Our starting design is a 63-residue minibinder, modelled against the chemotaxis protein CheW from Oligoflexus.

Target sequence: MSGESPSTSTDLEQARYIVYRIGDESFASPLLSIKEIVDPLPYCYVPNDHSYFLGLANLRGQIIGVIDLGLRFGMASSVTADAGVLLIFEEDGASLGALVSAVESAITVDPAEIRSEHAVPSNVPEEAYTGVVLYEERILPVVSLIELMHDGPKESNIA

Starting binder sequence: MRREEELEEFKEALEKLKKFLEEEGVEVKTFKAEVKGNELEVDISPIVSFGQLIEFLKRYFRR

The two are predicted to dock like this:
């Protein structure tokens, strides 16, 4: 009878994040959730039930979905004043591009700098908000990009 | 990829979306996917849900 496999602490020692901006606000997402970062792609609009789903784009022969992360967060579009950047992420082989205003940096943070406590008002949907990262005197809301592939709040939820 | 080829690939992707919706039991009442000049005109009814779009991508464009 040997019952434990306690080796999860190693995952906590390498917390790497991509820091990106939407308008004037900065956010972080686990770097491991990012497949690649590319310039914005032309997209084909598809009429749908959420303004944040912009349409379909072609990433080197793969059709992907494109979401405007500013609009997904109830903010102004990510590309109101910026050309934008796409953060490509995937689940089960399907890929989405999250359109943000700019990528600022990739950072490595000590697990102690990651807090799941109630801390800072943010526009991040509750289902995708996983906490904050404290980095160089900044408090960055952490966004789970994978959670954004799940159906978000319908527009009636913001009434 | 050239613009014309890109638009035709979008048109083909939209045809697959129509097929997906029909497989899911959705009656597609309006479907327009036409290349006109250097643009693709799209009109699809009823409105597709985000969940349906994700499932479509997983079924037809899984890498």
């Amino acid at each position: 009878m040997s019952g434990e496999s306690p080796s999860t602490s190693t995952d906590l020692e390498q917390a790497r994040y991509i820091v990106y901006r939407i308008g004037d606000e900065s956010f972080a997402s686990p770097l491991l959730s990012i497949k690649e970062i590319v310039d914005p792609l032309p997209y084909c609009y598809v009429p749908n039930d959420h303004s944040y789903f912009l349409g379909l784009a072609n990433l080197r022969g793969q059709i992907i979905g494109v979401i405007d992360l500013g609009l997904r967060f109830g903010m102004a579009s990510s590309v109101t004043a910026d050309a934008g950047v796409l953060l490509i992420f995937e689940e089960d082989g399907a890929s989405l591009g999250a359109l943000v205003s700019a990528v600022e940096s990739a950072i490595t943070v000590d697990p102690a700098e990651i807090r799941s406590e109630h801390a800072v008002p943010s526009n991040v949907p509750e289902e995708a908000y996983t906490g904050v990262v404290l980095y160089e005197e900044r408090i960055l809301p952490v966004v789970s990009l994978i959670e954004l592939m799940h159906d978000g709040p319908k527009e009636s939820n913001i009434a | 990829m050239r613009r014309e080829e890109e638009l035709e690939e979008f048109k083909e992707a939209l045809e697959k979306l129509k097929k997906f919706l029909e497989e899911e039991g959705v009656e597609v009442k309006t479907f327009k996917a036409e290349v006109k000049g250097n643009e693709l005109e799209v009109d699809i009814s009823p409105i597709v849900s985000f969940g349906q779009l994700i499932e479509f991508l997983k079924r037809y464009f899984r890498r």

The binder's first helix lays F10 against target C44, L56, A57, N58 and I63. A loop hydrogen-bonds through the backbone of V48 to target P47 and D49. The second helix sets F50 among target H50, Y52, F53 and M149, rests L57 on target I63 and I64, and forms a salt bridge from K58 to target D92. Every structure and binding outcome here is computed, not measured. We compare each mutant with the parent, the best design so far.

We begin with F10Y, A13V and L57E, and predicted affinity falls sharply. Y10 hydrogen-bonds to the target's P42 backbone but leaves L56, N58 and I63, while V13 still touches I63. E57 gains a bond to the target's S95 backbone, yet puts a charge beside I63 and I64. Polar groups in greasy surroundings may be the cost.

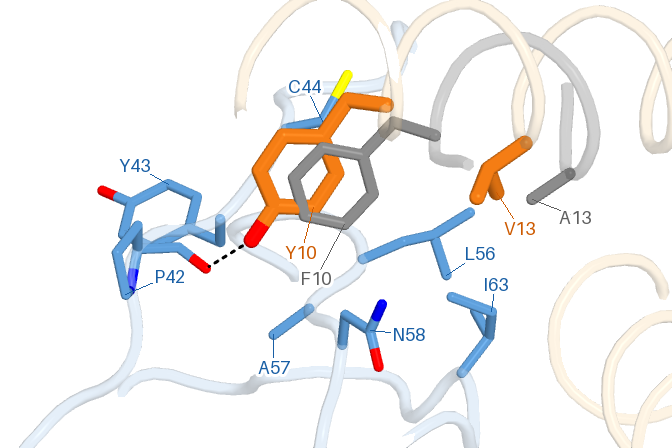
F10Y and A13V near target P42, C44 and I63, with old side chains gray, new ones orange and target residues blue. Throughout, dashed lines are the polar contacts of just the one model drawn; some don't hold up in repeat predictions, and the text doesn't count them.

For the K58I mutant, predicted affinity declines. Isoleucine still touches target D92 and A94, but cannot form the salt bridge, which suggests that this acidic spot prefers a positive partner.

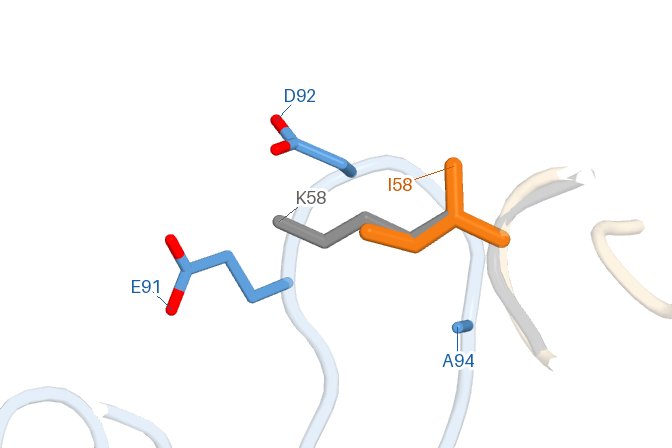
K58I beside target E91, D92 and A94.

F56W with R63Y is predicted to be much weaker than the parent. F56 only grazed target L56, while R63 touched target Q62 and bonded to the G93 backbone. The mutant cannot be placed reliably, so we have no new contacts to explain the loss.

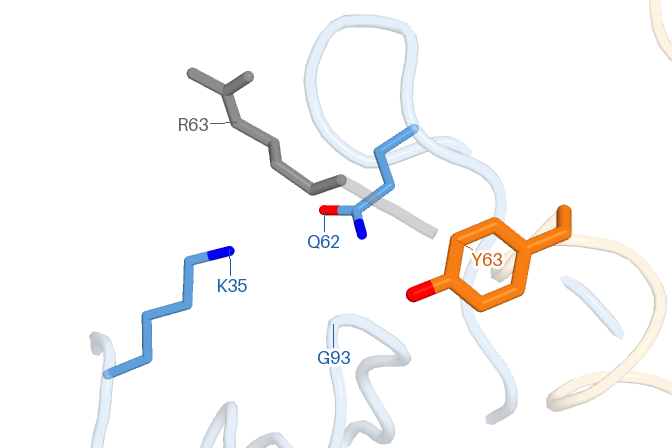
R63Y, laid onto the parent's pose, near target K35, Q62 and G93.

We can expect E9P, I47P and L57F together to weaken binding. Proline at 9 gives up the hydrogen bond to target N58 and may strain the helix. The binder's P47 keeps target N48 but loses D49, and F57 shifts from target I63 toward F53 and L56. We cannot separate their effects.

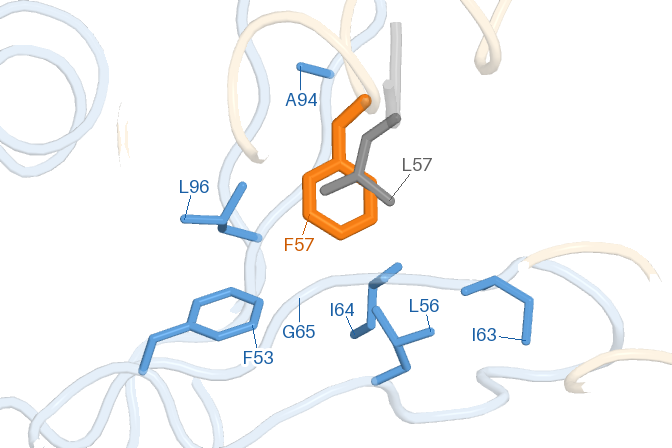
L57F among target F53, L56, I63 and I64.

With L17K and K58N, the binder should hold the target far less tightly. L17 merely brushed target V46, and K58 supplied the salt bridge, which asparagine cannot. No dependable pose emerges, so the cause stays uncertain.

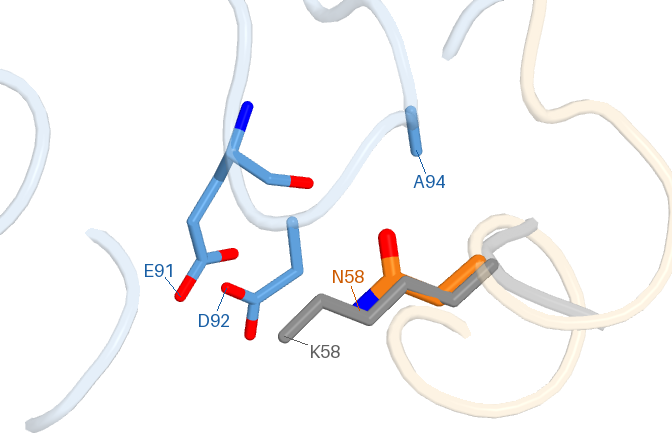
K58N near target E91, D92 and A94.

Modelling I47H with R62H suggests about unchanged binding. The histidine at 47 gains a hydrogen bond to the target's N48 backbone, while the one at 62 loses arginine's bond to the D92 backbone. Gains and losses may cancel.

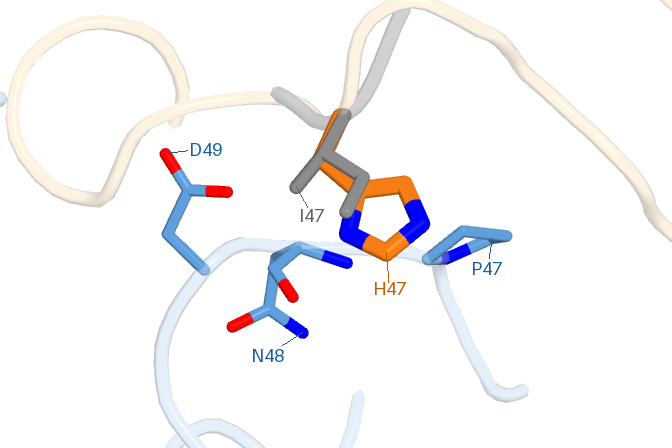
I47H beside target P47, N48 and D49.

As a result of L14Y, I44L and F50M, predicted affinity decreases. Y14 loses leucine's contact with target C44, while L44 settles against target P47. M50 keeps target Y52, F53 and M149, but loses H50 and the backbone bond to D49. Either site of loss could be responsible.

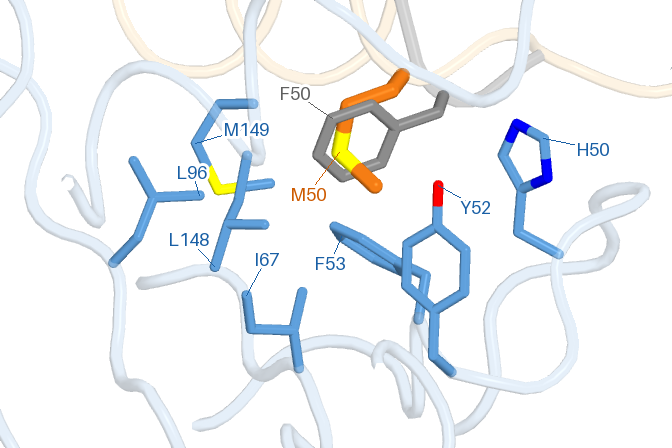
F50M among target H50, Y52, F53 and M149.

For K58R with F61N, predicted affinity improves, and this mutant becomes the parent. R58 keeps a positive charge by target D92, though no salt bridge shows here. N61 trades contact with target I63 for Q62 and a hydrogen bond to the G93 backbone, while binder Y60 takes up I63. A small polar residue may suit this loop edge, but neither substitution is tested alone.

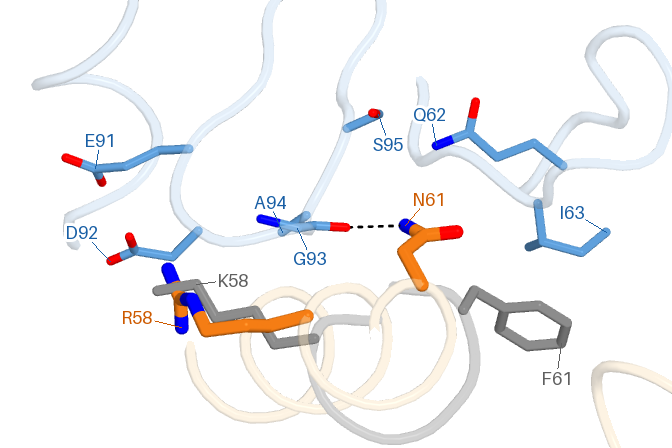
F61N and K58R near target Q62, I63, D92 and G93.

E9D with L17K comes out far weaker in prediction, with no trustworthy pose. The shorter aspartate might not reach target N58 as glutamate did. But both mutants carrying L17K lose their pose, so I also suspect that a charge there disturbs the binder's own packing.

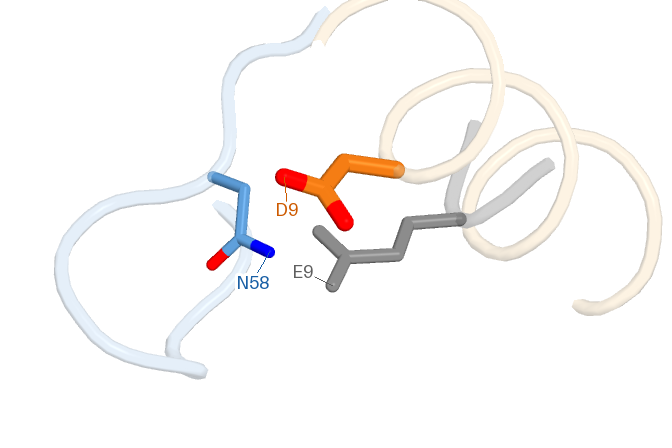
E9D near target N58.

There is reason to expect that E9Q, I47P and G51N strengthen binding, and all three pass into the new parent. Q9 keeps the hydrogen bond to target N58 without a charge. N51 touches target D151, where glycine had no lasting contact. The binder's P47 retains only target N48, but may stiffen the loop. Proline here also appeared in a weaker mutant, so we cannot credit it alone.

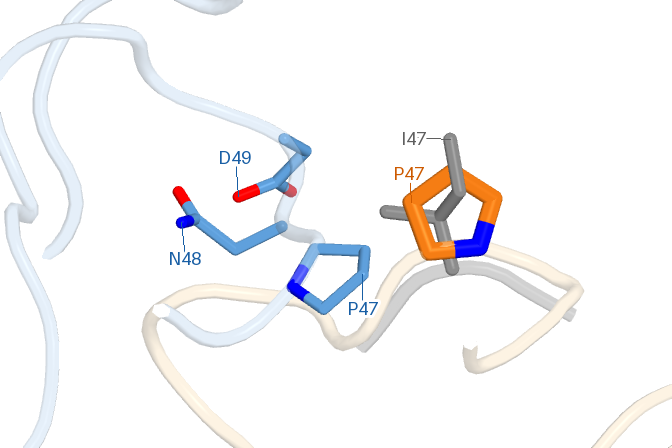
I47P beside target P47, N48 and D49.

The L57Q mutant should bind less tightly than the parent. Glutamine gains a hydrogen bond to the target's G65 backbone but lets go of I63. New hydrogen bonds apparently do not repay that lost nonpolar contact.

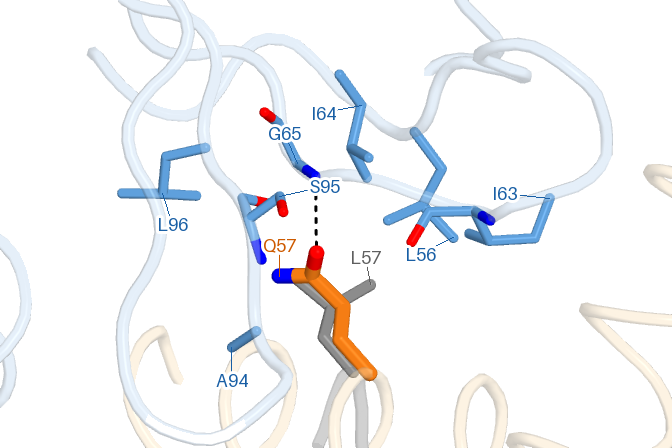
L57Q among target I63, I64, G65 and A94.

Modelling F50Q with Y60N suggests little change in binding. Q50 keeps the backbone bond to target D49 and adds hydrogen bonds to Y52 and the L148 backbone, perhaps offsetting lost contact with H50 and M149. N60 scarcely reaches target I63, where tyrosine rested.

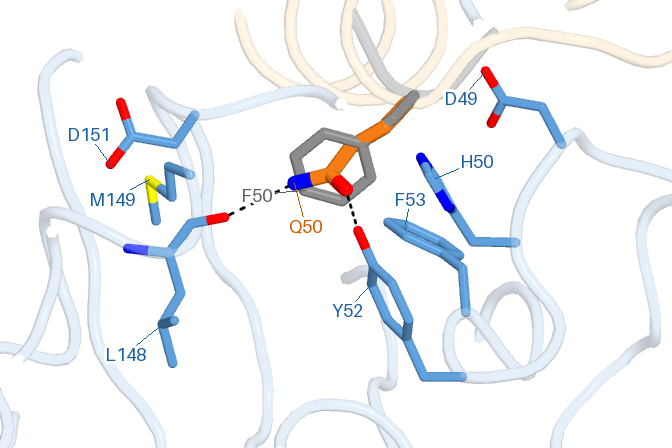
F50Q near target D49, Y52, F53 and L148.

With Q9R, F10M and S49V, predicted affinity holds. R9 swaps the bond to target N58 for one to the G61 backbone. M10 leaves target Y43 and C44 for N58 and I63, and V49, like the serine, hardly meets target D49.

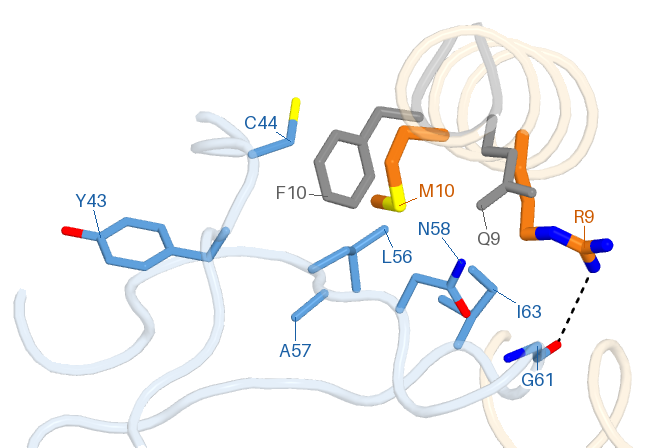
F10M and Q9R near target L56, N58, G61 and I63.

For F10L, predicted affinity improves, and we carry it forward. In the parent, the ring lay against target Y43, C44, L56 and A57. Leucine keeps L56 and A57 and takes up N58 and I63. Binder R3 now reaches target P42, and E6 bonds through its backbone to target N58. The compact side chain may let the helix seat better. Methionine made similar contacts without a gain, but it came with other substitutions.

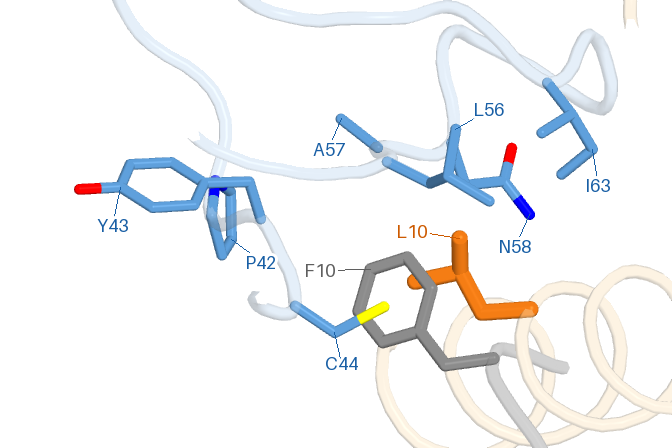
F10L among target C44, L56, A57, N58 and I63.

I44L, L53I and N61Y together are predicted to match the parent, roughly. L44 lies closer against target P47, and I53 keeps target F53. Y61 exchanges the bond to the target's G93 backbone for contact with I63, apparently an even trade.

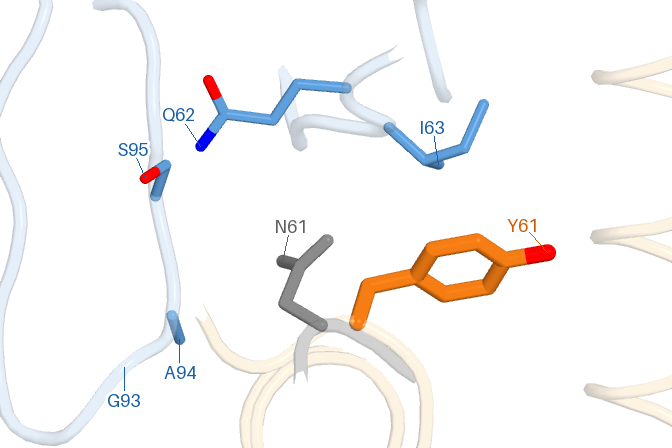
N61Y near target Q62, I63 and G93.

We can expect F50Y to leave binding about where it is. Tyrosine preserves most of the ring's contacts and adds a hydrogen bond to the target's L148 backbone. The site seems to accept a hydroxyl without rewarding it.

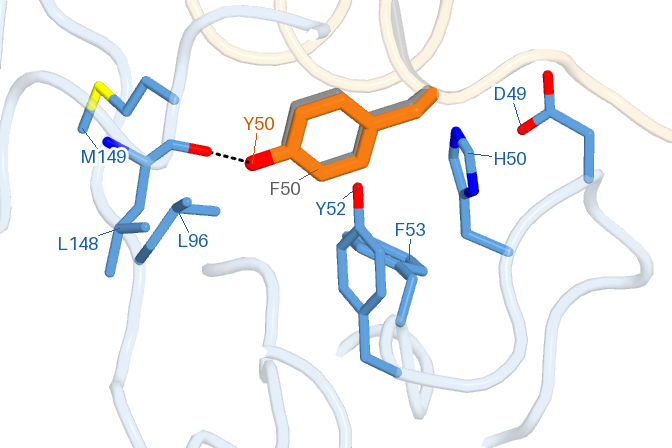
F50Y among target H50, Y52, F53 and L148.

The binder with V48S, S49M and L53M should bind far less tightly. S48 loses valine's backbone bonds to target P47 and D49, and binder F50 loses its own to D49. M49 now meets target V46 and M53 adds target L56, evidently too little in return. Serine has the same backbone groups as valine, so the loop has probably changed shape.

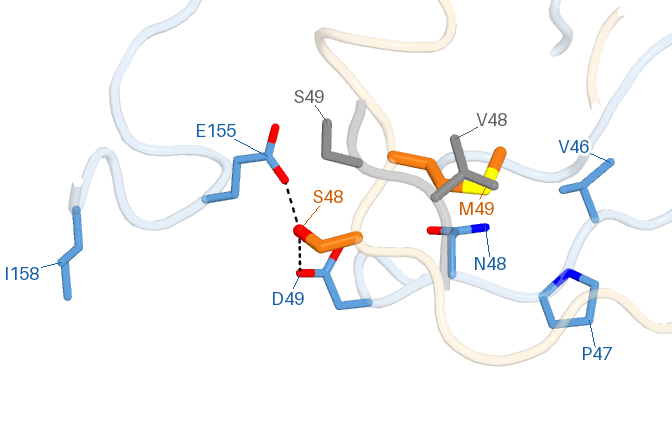
V48S and S49M near target V46, P47, N48 and D49.

Modelling V42L with N61Y suggests essentially unchanged binding. L42 moves from target C44 to V46 and P47. Y61 again takes target I63, this time as binder Y60 loses it, so contacts seem merely to be redistributed.

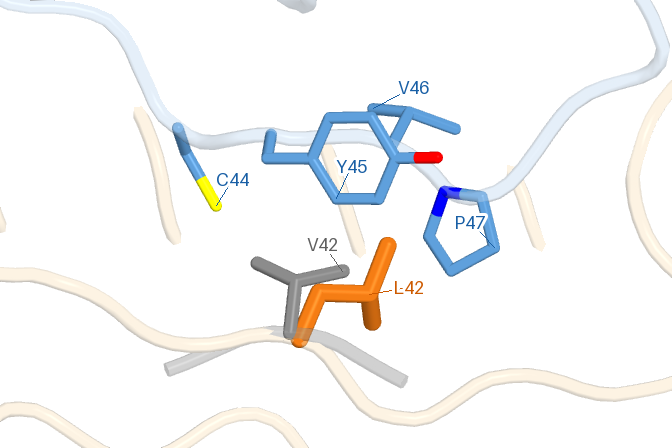
V42L near target C44, V46 and P47.

The best design is therefore the F10L mutant, which also carries E9Q, I47P, G51N, K58R and F61N. It is predicted to bind far better than the start, with a confidently modelled interface in which R58 forms a salt bridge to target E91.

Final binder sequence: MRREEELEQLKEALEKLKKFLEEEGVEVKTFKAEVKGNELEVDISPPVSFNQLIEFLRRYNRR

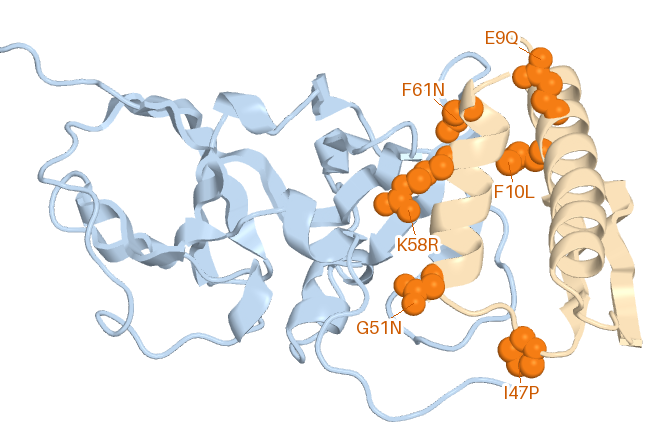
The final complex, with the target pale blue, the binder pale orange and side chains that differ from the start as orange spheres.

So what does this target want? The predictions favor compact nonpolar side chains around its L56, I63 and I64, with leucine at binder positions 10 and 57. They favor a binder loop that keeps its backbone bonds from V48 and F50 to target P47 and D49. Facing target E91 and D92, they favor a positive charge at binder position 58.

Elsewhere the binder has more latitude. Position 50, against target Y52 and F53, takes either phenylalanine or tyrosine, and glutamine in the one combination tried. Position 9 does well with a hydrogen-bonding side chain that reaches target N58, and position 61 accepts asparagine or tyrosine. The predictions argue against polar residues at 57, removing the charge at 58 and disturbing the loop at 48, and more tentatively against lysine at 17. An added hydrogen bond is not, by itself, a sign of better predicted binding.